Q: The target is a UspA domain-containing protein from Eucestoda, possibly just one domain of it: MNLRSGIATSGKRQILLAVDGSENAKFAFRWYLEWSRRPDDGVLFFHVFEPPSLPAITLTNPSSIPIEEWSKILKARVDSVNRLQDDYIAEGRAVGLNCEFLSQPSEKIGDAIVEQAEKVGAHLIIMGTRGLGPIRRTLLGSVSDYVIHEASVPVTVVPKV

The starting design is a 63-residue minibinder: MSLLEYMIKKVKERGYPKQIQRVIAEQAYEVMRNDEEAKEKYKDMSEEEKKEEFEKFLEKLEQ

The two are predicted to dock like this:
């Protein structure tokens, strides 16, 4: 456990900041920078993406068209993740933030967030209300609701208003 | 080494991004074991033959 010893102003805080390509995630990050940030915070930008499924025919008939389509989808996903990483890292470093980026394939986004926070010893999870917001205003998405209930550390959920 | 470990190693050697190395290997491994049509193709293959087929799959993926 990375508890601060002594006066509160001298400790290092580890933050997992869940991100995706949404404006909600970006708003949460900028809210952190403006209102929550402490000196010497370490921030892990954490992105979970759902992997494209491999069609079985690609292994039974390698000449099939689906292998090329799957390859293109996978490559596009990797390119998208790399752009997301570059954007968040560049913005964080421009303001002197100690930050890293990690992405992980998983169909269980909330589980991945909670598990990664425990793995890195995060003291706080920050996230937006939802990554892919529908047309209605909701205070919590299914991922943030899950994380609030399952996390063993404080969770800050930042609504986009 | 296990077939899955071999497959992961080969994906890594091809220079795929670290985050998807296991995605490629694990999905192919799952299909070989659990898809009804794929199981029929692979049922009589030795472990070495399965490794060769996976390398052919990777070569096609790179095209």
């Amino acid at each position: 456990m990375n508890l601060r010893s002594g006066i509160a102003t001298s400790g290092k805080r580890q933050i997992l900041l869940a991100v995706d390509g949404s404006e909600n995630a970006k708003f949460a990050f900028r809210w952190y920078l403006e209102w929550s940030r402490r000196p010497d915070d370490g921030v892990l930008f954490f992105h979970v993406f759902e992997p494209p499924s491999l069609p079985a025919i690609t292994l039974t008939n390698p000449s099939s068209i689906p292998i090329e389509e799957w390859s293109k989808i996978l490559k596009a996903r990797v390119d998208s993740v790399n752009r997301l990483q570059d954007d968040y890292i560049a913005e964080g470093r421009a303001v002197g933030l100690n930050c890293e980026f990690l992405s992980q394939p998983s169909e269980k986004i909330g589980d991945a967030i909670v598990e990664q926070a425990e793995k890195v010893g995060a003291h706080l999870i920050i996230m937006g209300t939802r990554g892919l917001g529908p047309i209605r205003r909701t205070l919590l998405g299914s991922v943030s609701d899950y994380v609030i209930h399952e996390a063993s550390v404080p969770v800050t959920v930042v609504p986009k208003v | 080494m296990s077939l899955l470990e071999y497959m992961i190693k080969k994906v890594k050697e091809r220079g795929y991004p670290k985050q998807i190395q296991r995605v490629i290997a694990e999905q192919a491994y799952e299909v070989m074991r659990n898809d009804e049509e794929a199981k029929e193709k692979y049922k009589d293959m030795s472990e070495e033959e399965k490794k060769e087929e996976f390398e052919k799959f990777l070569e096609k993926l790179e095209q």

Where do they meet?

A: Along a largely hydrophobic site. The target offers a loop from Pro51 to Leu54, a short helical stretch around Leu59, and a helix bearing Ile67, Trp70, Leu74 and Val78. The binder covers these with its second, third and fourth helices and neighbouring loops. All structures and binding effects here are model predictions, not experimental findings. Each round is compared with the parent, the best design so far.

Q: What does Ile20→Phe/Val31→Tyr do to the binder?

A: Predicted binding is reduced. The binder's loop residue Ile20 lies against target Leu74 and Val78, and its second-helix Val31 against target Ala56 and Leu59. The variant cannot be placed with confidence. Aromatic rings may be too bulky here, though either replacement could be responsible. The starting design remains the parent.

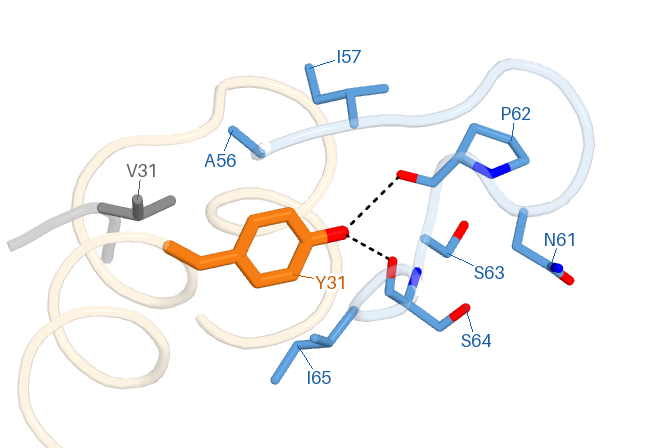
Val31→Tyr near target Ala56, Ile57 and Asn61, with the old side chain gray, the new one orange and target residues blue. Throughout, dashed lines are the polar contacts of just the one model drawn; a bond that most other predictions lack is treated as absent in the text.

Q: What about Ala28→Trp?

A: It is predicted to bind much more tightly. On the binder's second helix, Ala28 touches only target Leu59, whereas tryptophan reaches Leu54 too, probably filling spare hydrophobic space. Elsewhere, binder Glu37 meets target Thr60, binder Ala38 meets Leu59, and binder Phe57 trades Leu59 for Trp70. This becomes the parent.

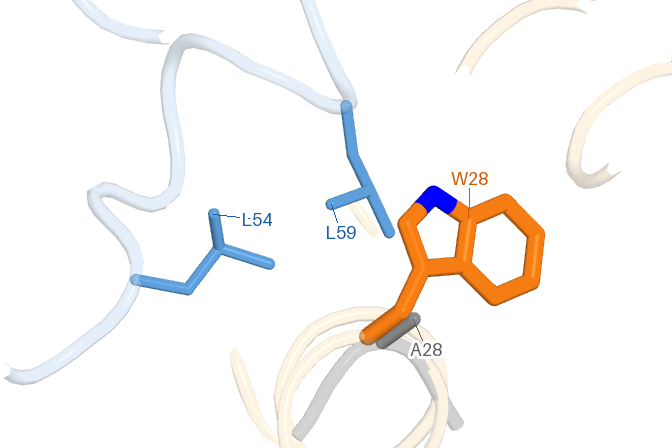
Ala28→Trp with target Leu54 and Leu59.

Q: How does Gln27→Glu/Lys60→Arg fare?

A: Computed binding goes down sharply. Binder Gln27, on the second helix, hydrogen-bonds to the backbone of target Leu54 and touches Ser53 and Trp70. Binder Lys60, on the fourth, rests on target Pro62, Ser63 and Ile67. No reliable pose emerges, and this pair cannot separate the two effects.

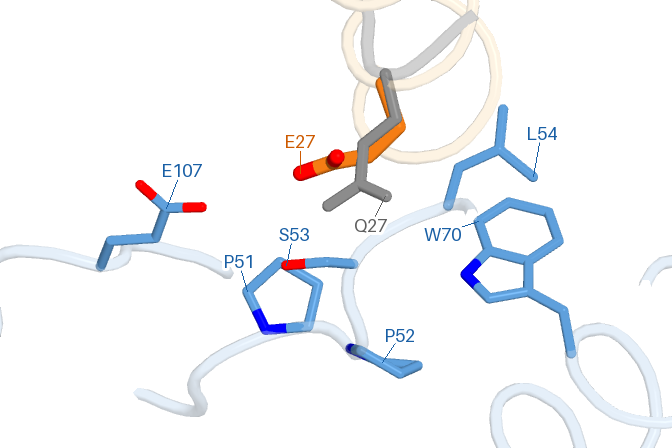
Gln27→Glu laid onto the parent's pose, near target Ser53, Leu54 and Trp70.

Q: And Gln27→Glu alone?

A: The predicted effect is strongly negative, again with no dependable pose, so this replacement could account for the previous loss. Glutamate keeps glutamine's shape but cannot donate a hydrogen bond, and it probably puts an unwelcome charge against the target's Leu54 backbone and Trp70.

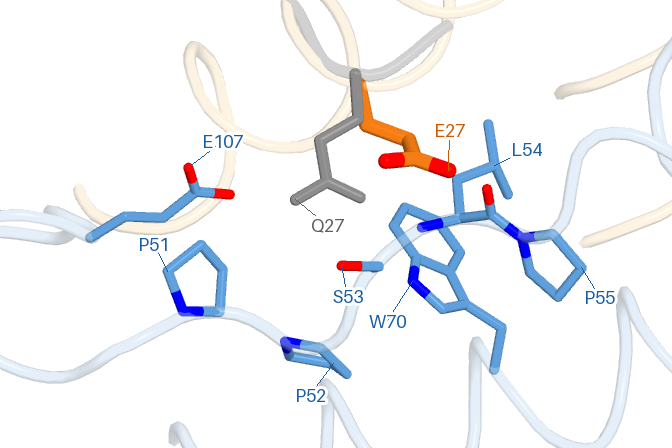
Gln27→Glu overlaid on the parent's pose, with target Leu54, Trp70 and Glu107.

Q: What comes of Glu37→Lys/Leu61→Gln?

A: The pair is predicted to be very harmful. Glu37, on the binder's third helix, touches target Thr60, while Leu61, on its fourth, nestles against target Ile67, Trp70 and Ser71. The variant's position is uncertain. A polar amide plausibly suits that oily patch poorly, but the charge reversal may also matter.

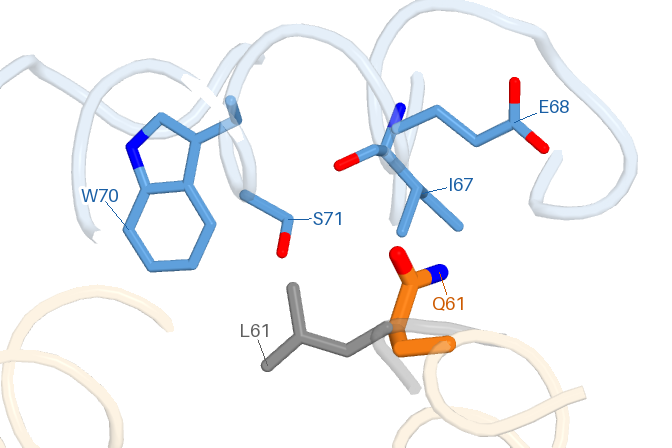
Leu61→Gln superimposed on the parent's pose, beside target Ile67, Trp70 and Ser71.

Q: What happens with Ile20→Met/Ile24→Leu?

A: The design is predicted to bind far more weakly and has no trustworthy pose. In the parent, these binder isoleucines share target Leu74, with Ile20 also reaching Val78 and second-helix Ile24 reaching Trp70. Both replacements are still hydrophobic, which suggests that shape matters at one position or both.

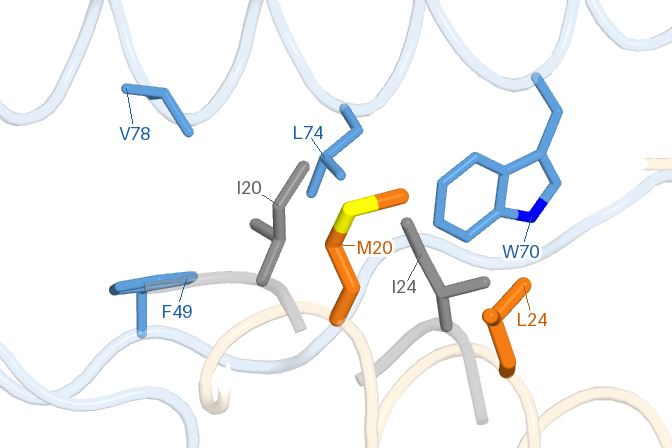
Ile20→Met/Ile24→Leu with target Phe49, Trp70, Leu74 and Val78.

Q: And Tyr42→Phe?

A: Predicted binding is greatly reduced. Tyr42, on the binder's third helix, leans on target Leu59 and hydrogen-bonds to its backbone. Phenylalanine lacks only the hydroxyl, yet the complex no longer settles into a clear arrangement. That group seems to matter in this parent, perhaps by positioning the ring.

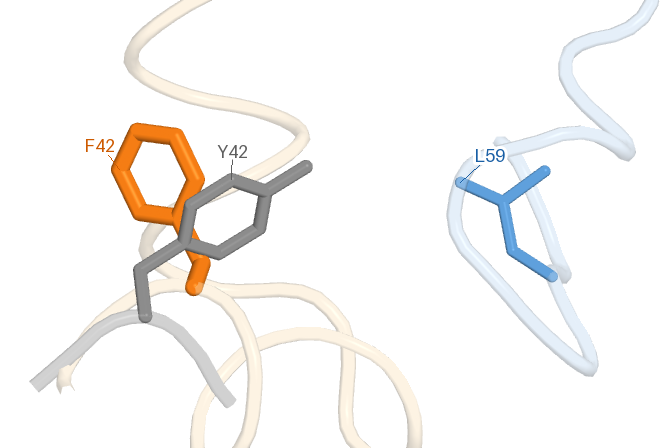
Tyr42→Phe beside target Leu59.

Q: How about Gln27→Glu/Lys41→Leu?

A: Computed binding goes down steeply, and the placement is unreliable. Lys41, on the binder's third helix, hydrogen-bonds to the backbone of target Leu59 and Thr60, which a leucine side chain cannot do. Since Glu27 is already damaging alone, little can be concluded about Leu41.

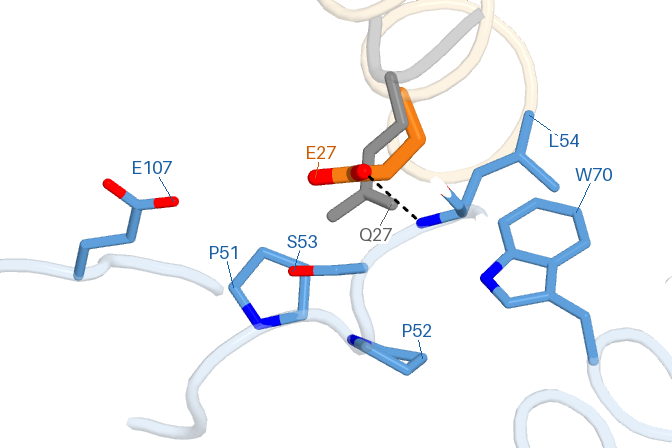
Gln27→Glu among target Pro52, Ser53, Leu54 and Trp70.

Q: What is the effect of Ala38→Asn/Lys41→Leu?

A: The predicted effect is heavily negative. The binder's small third-helix Ala38 sits against target Leu59, where asparagine may be too large and polar, and Leu41 again gives up lysine's backbone hydrogen bonds. Without a credible pose, the two explanations cannot be told apart.

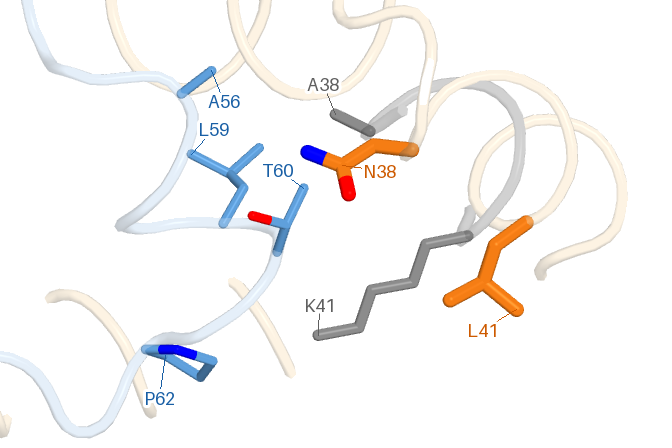
Ala38→Asn/Lys41→Leu laid onto the parent's pose, near target Leu59 and Thr60.

Q: What does Phe57→Val do?

A: It is predicted to be very harmful. From the binder's fourth helix, Phe57 spans target Leu54, Ile67 and Trp70. Valine is probably too short to bridge them and is also less comfortable in a helix. How the variant would sit is unclear.

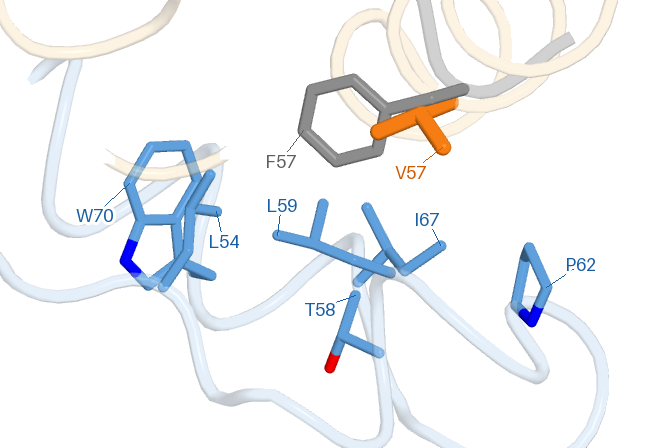
Phe57→Val with target Leu54, Ile67 and Trp70.

Q: And Lys60→Arg/Leu61→His?

A: This variant is predicted to bind much more weakly. Binder Arg60 keeps target Pro62 and adds a hydrogen bond to its backbone, but loses lysine's contacts with Ser63 and Ile67. Binder His61 touches target Ile67, Trp70 and Ser71, just as leucine does. Histidine's polarity may be costly there, though the contacts alone do not explain so large a drop.

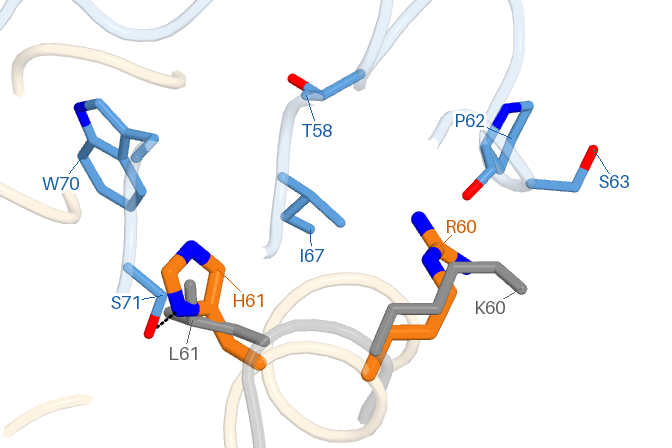
Lys60→Arg/Leu61→His near target Pro62, Ile67, Trp70 and Ser71.

Q: What about Ile24→Trp/Lys41→Met?

A: Predicted binding is severely reduced, with no well-defined pose. Tryptophan may crowd target Trp70 and Leu74, where the binder's Ile24 fits. Methionine is nearly as long as lysine but lacks the amine that bonds to the target's Leu59 and Thr60 backbone. Either could be the cause.

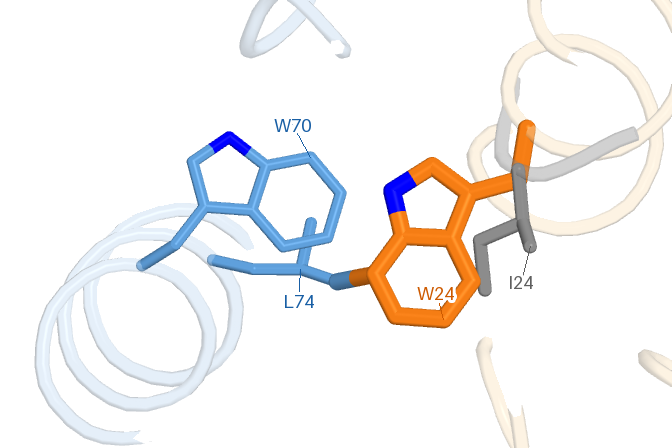
Ile24→Trp against target Trp70 and Leu74.

Q: How does Glu30→Lys/Lys60→Arg turn out?

A: Computed binding goes up sharply. Glu30, on the binder's second helix, has no lasting contact with the target, whereas lysine forms a salt bridge with target Glu107. Binder Arg60 retains target Pro62 and Ile67, drops Ser63 and hydrogen-bonds to the Thr58 backbone. Binder Val23 also gains target Phe49, and binder Val31 gains Leu54.

Binder Met32 leaves target Leu59, and binder Tyr42 loses its hydrogen bond there, so that bond is not always needed. Pairing opposite charges is a plausible source of the gain, but neither replacement appears alone. The new parent carries Trp28, Lys30 and Arg60.

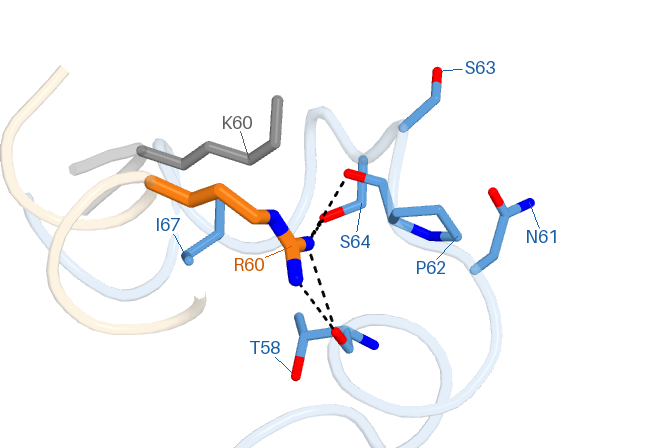
Lys60→Arg with target Thr58, Pro62 and Ile67.

Q: What happens with Gln27→His?

A: The predicted effect is strongly negative, and the binder's placement becomes doubtful. In this parent, Gln27 fits against target Pro51 and Trp70 while bonding to the Leu54 backbone. A rigid ring probably cannot reproduce that geometry. Together with the glutamate result, this suggests that the position needs a flexible, neutral amide.

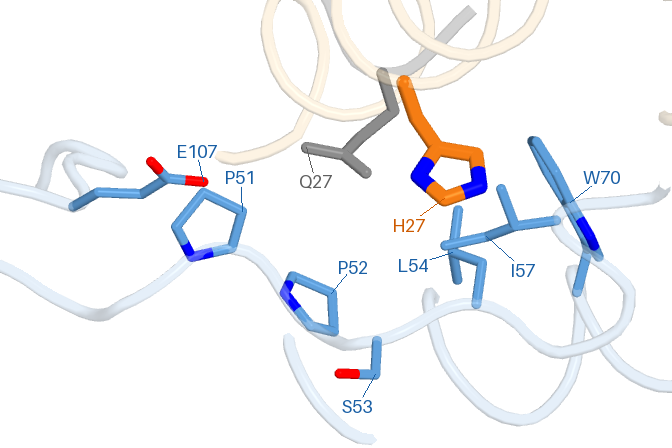
Gln27→His near target Pro51, Leu54 and Trp70.

Q: And Lys41→Glu/Leu61→Ile?

A: The pair is predicted to be very harmful. Binder Glu41 only grazes target Leu59 and Thr60, without lysine's hydrogen bond to the Leu59 backbone. Binder Ile61 keeps target Ile67 and Trp70 but loses Ser71. Binder Gln27 picks up target Ser53, evidently too little to compensate. The lost bond and the altered shape may both contribute.

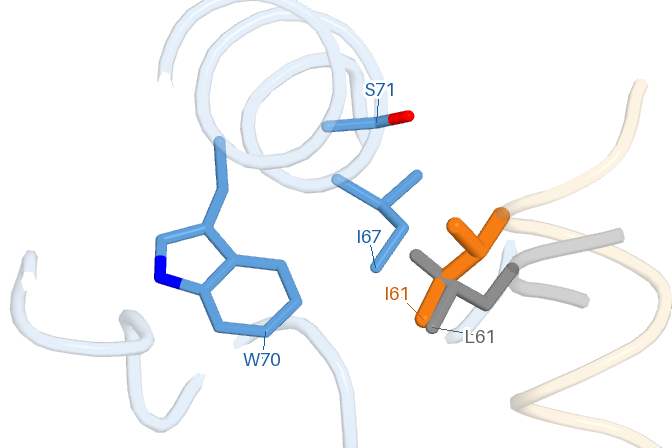
Leu61→Ile beside target Ile67, Trp70 and Ser71.

Q: What comes of Lys18→Leu/Trp28→Leu?

A: It is predicted to bind far more weakly, with no convincing pose. Lys18, in a binder loop, makes no persistent target contact, while Trp28 covers target Leu54 and Leu59. Losing the broad ring is the likelier cause, consistent with its advantage over alanine, although Leu18 could also contribute.

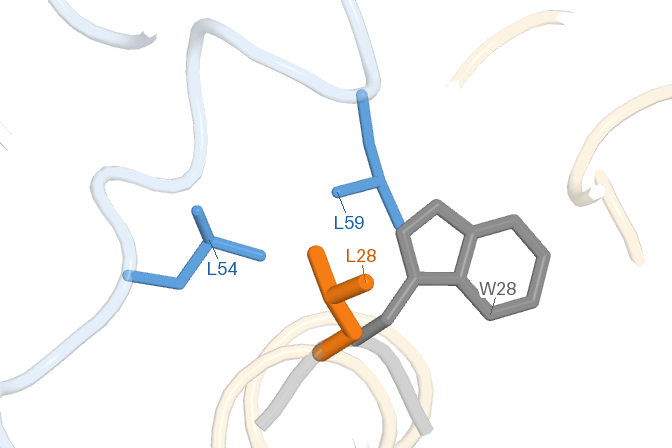
Trp28→Leu overlaid on the parent's pose, with target Leu54 and Leu59.

Q: What about Tyr42→Gln/Leu61→Arg?

A: Computed binding goes down a long way, and the pose is unresolved. Glutamine removes the binder's aromatic ring from target Leu59, and arginine brings a charge to the patch of target Ile67, Trp70 and Ser71. Both probably weaken hydrophobic packing, in unknown proportions.

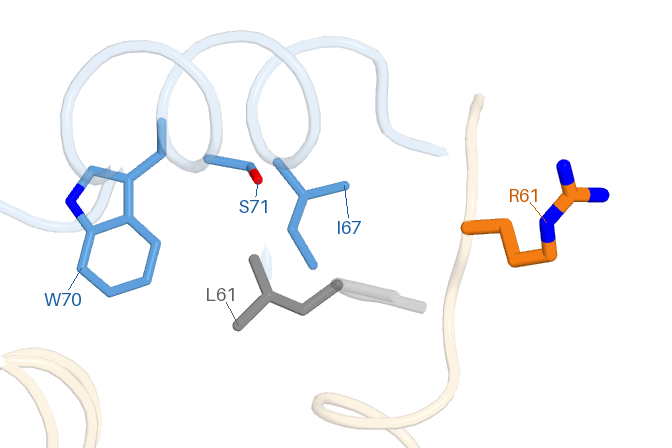
Leu61→Arg superimposed on the parent's pose, near target Ile67, Trp70 and Ser71.

Q: Which design is best overall?

A: The one carrying Ala28→Trp/Glu30→Lys/Lys60→Arg. It is predicted to bind much more tightly than the starting design, and its interface is modelled with confidence.

Its sequence is: MSLLEYMIKKVKERGYPKQIQRVIAEQWYKVMRNDEEAKEKYKDMSEEEKKEEFEKFLERLEQ

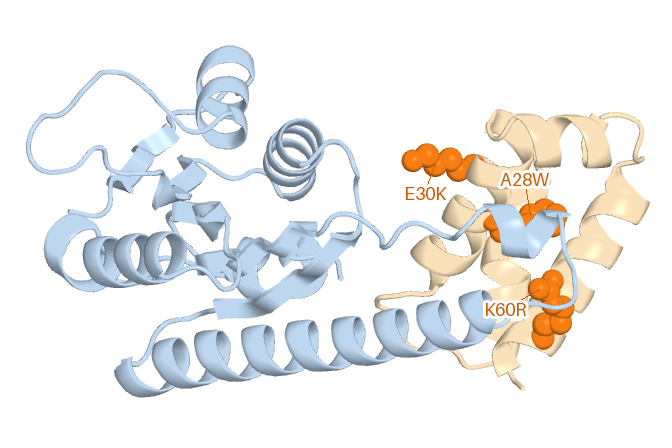
The final complex, with the target pale blue, the binder pale orange and side chains that differ from the start as orange spheres.

Q: What does this target want from a binder?

A: The predictions favor a closely fitted hydrophobic surface. Large aromatics suit binder positions 28 and 57, with tryptophan covering target Leu54 and Leu59, and phenylalanine bridging Leu54, Ile67 and Trp70. Binder Ile20, Ile24 and Leu61 line the target's Ile67-to-Val78 helix, while binder Val31, Ala38 and Tyr42 surround target Leu59.

Among the binder's polar residues, the predictions favor Gln27 and Lys41 bonding to the target backbone at Leu54 and Leu59. They also favor, as a pair, Lys30 facing target Glu107 and Arg60 reaching the Thr58 backbone.

The clearest things to avoid in the binder are glutamate or histidine at 27, phenylalanine at 42 and valine at 57. Reshaping Ile20, Ile24 or Leu61, enlarging Val31 or Ala38, shrinking Trp28 and removing the Lys41 amine also look unfavorable, but that evidence comes only from paired replacements.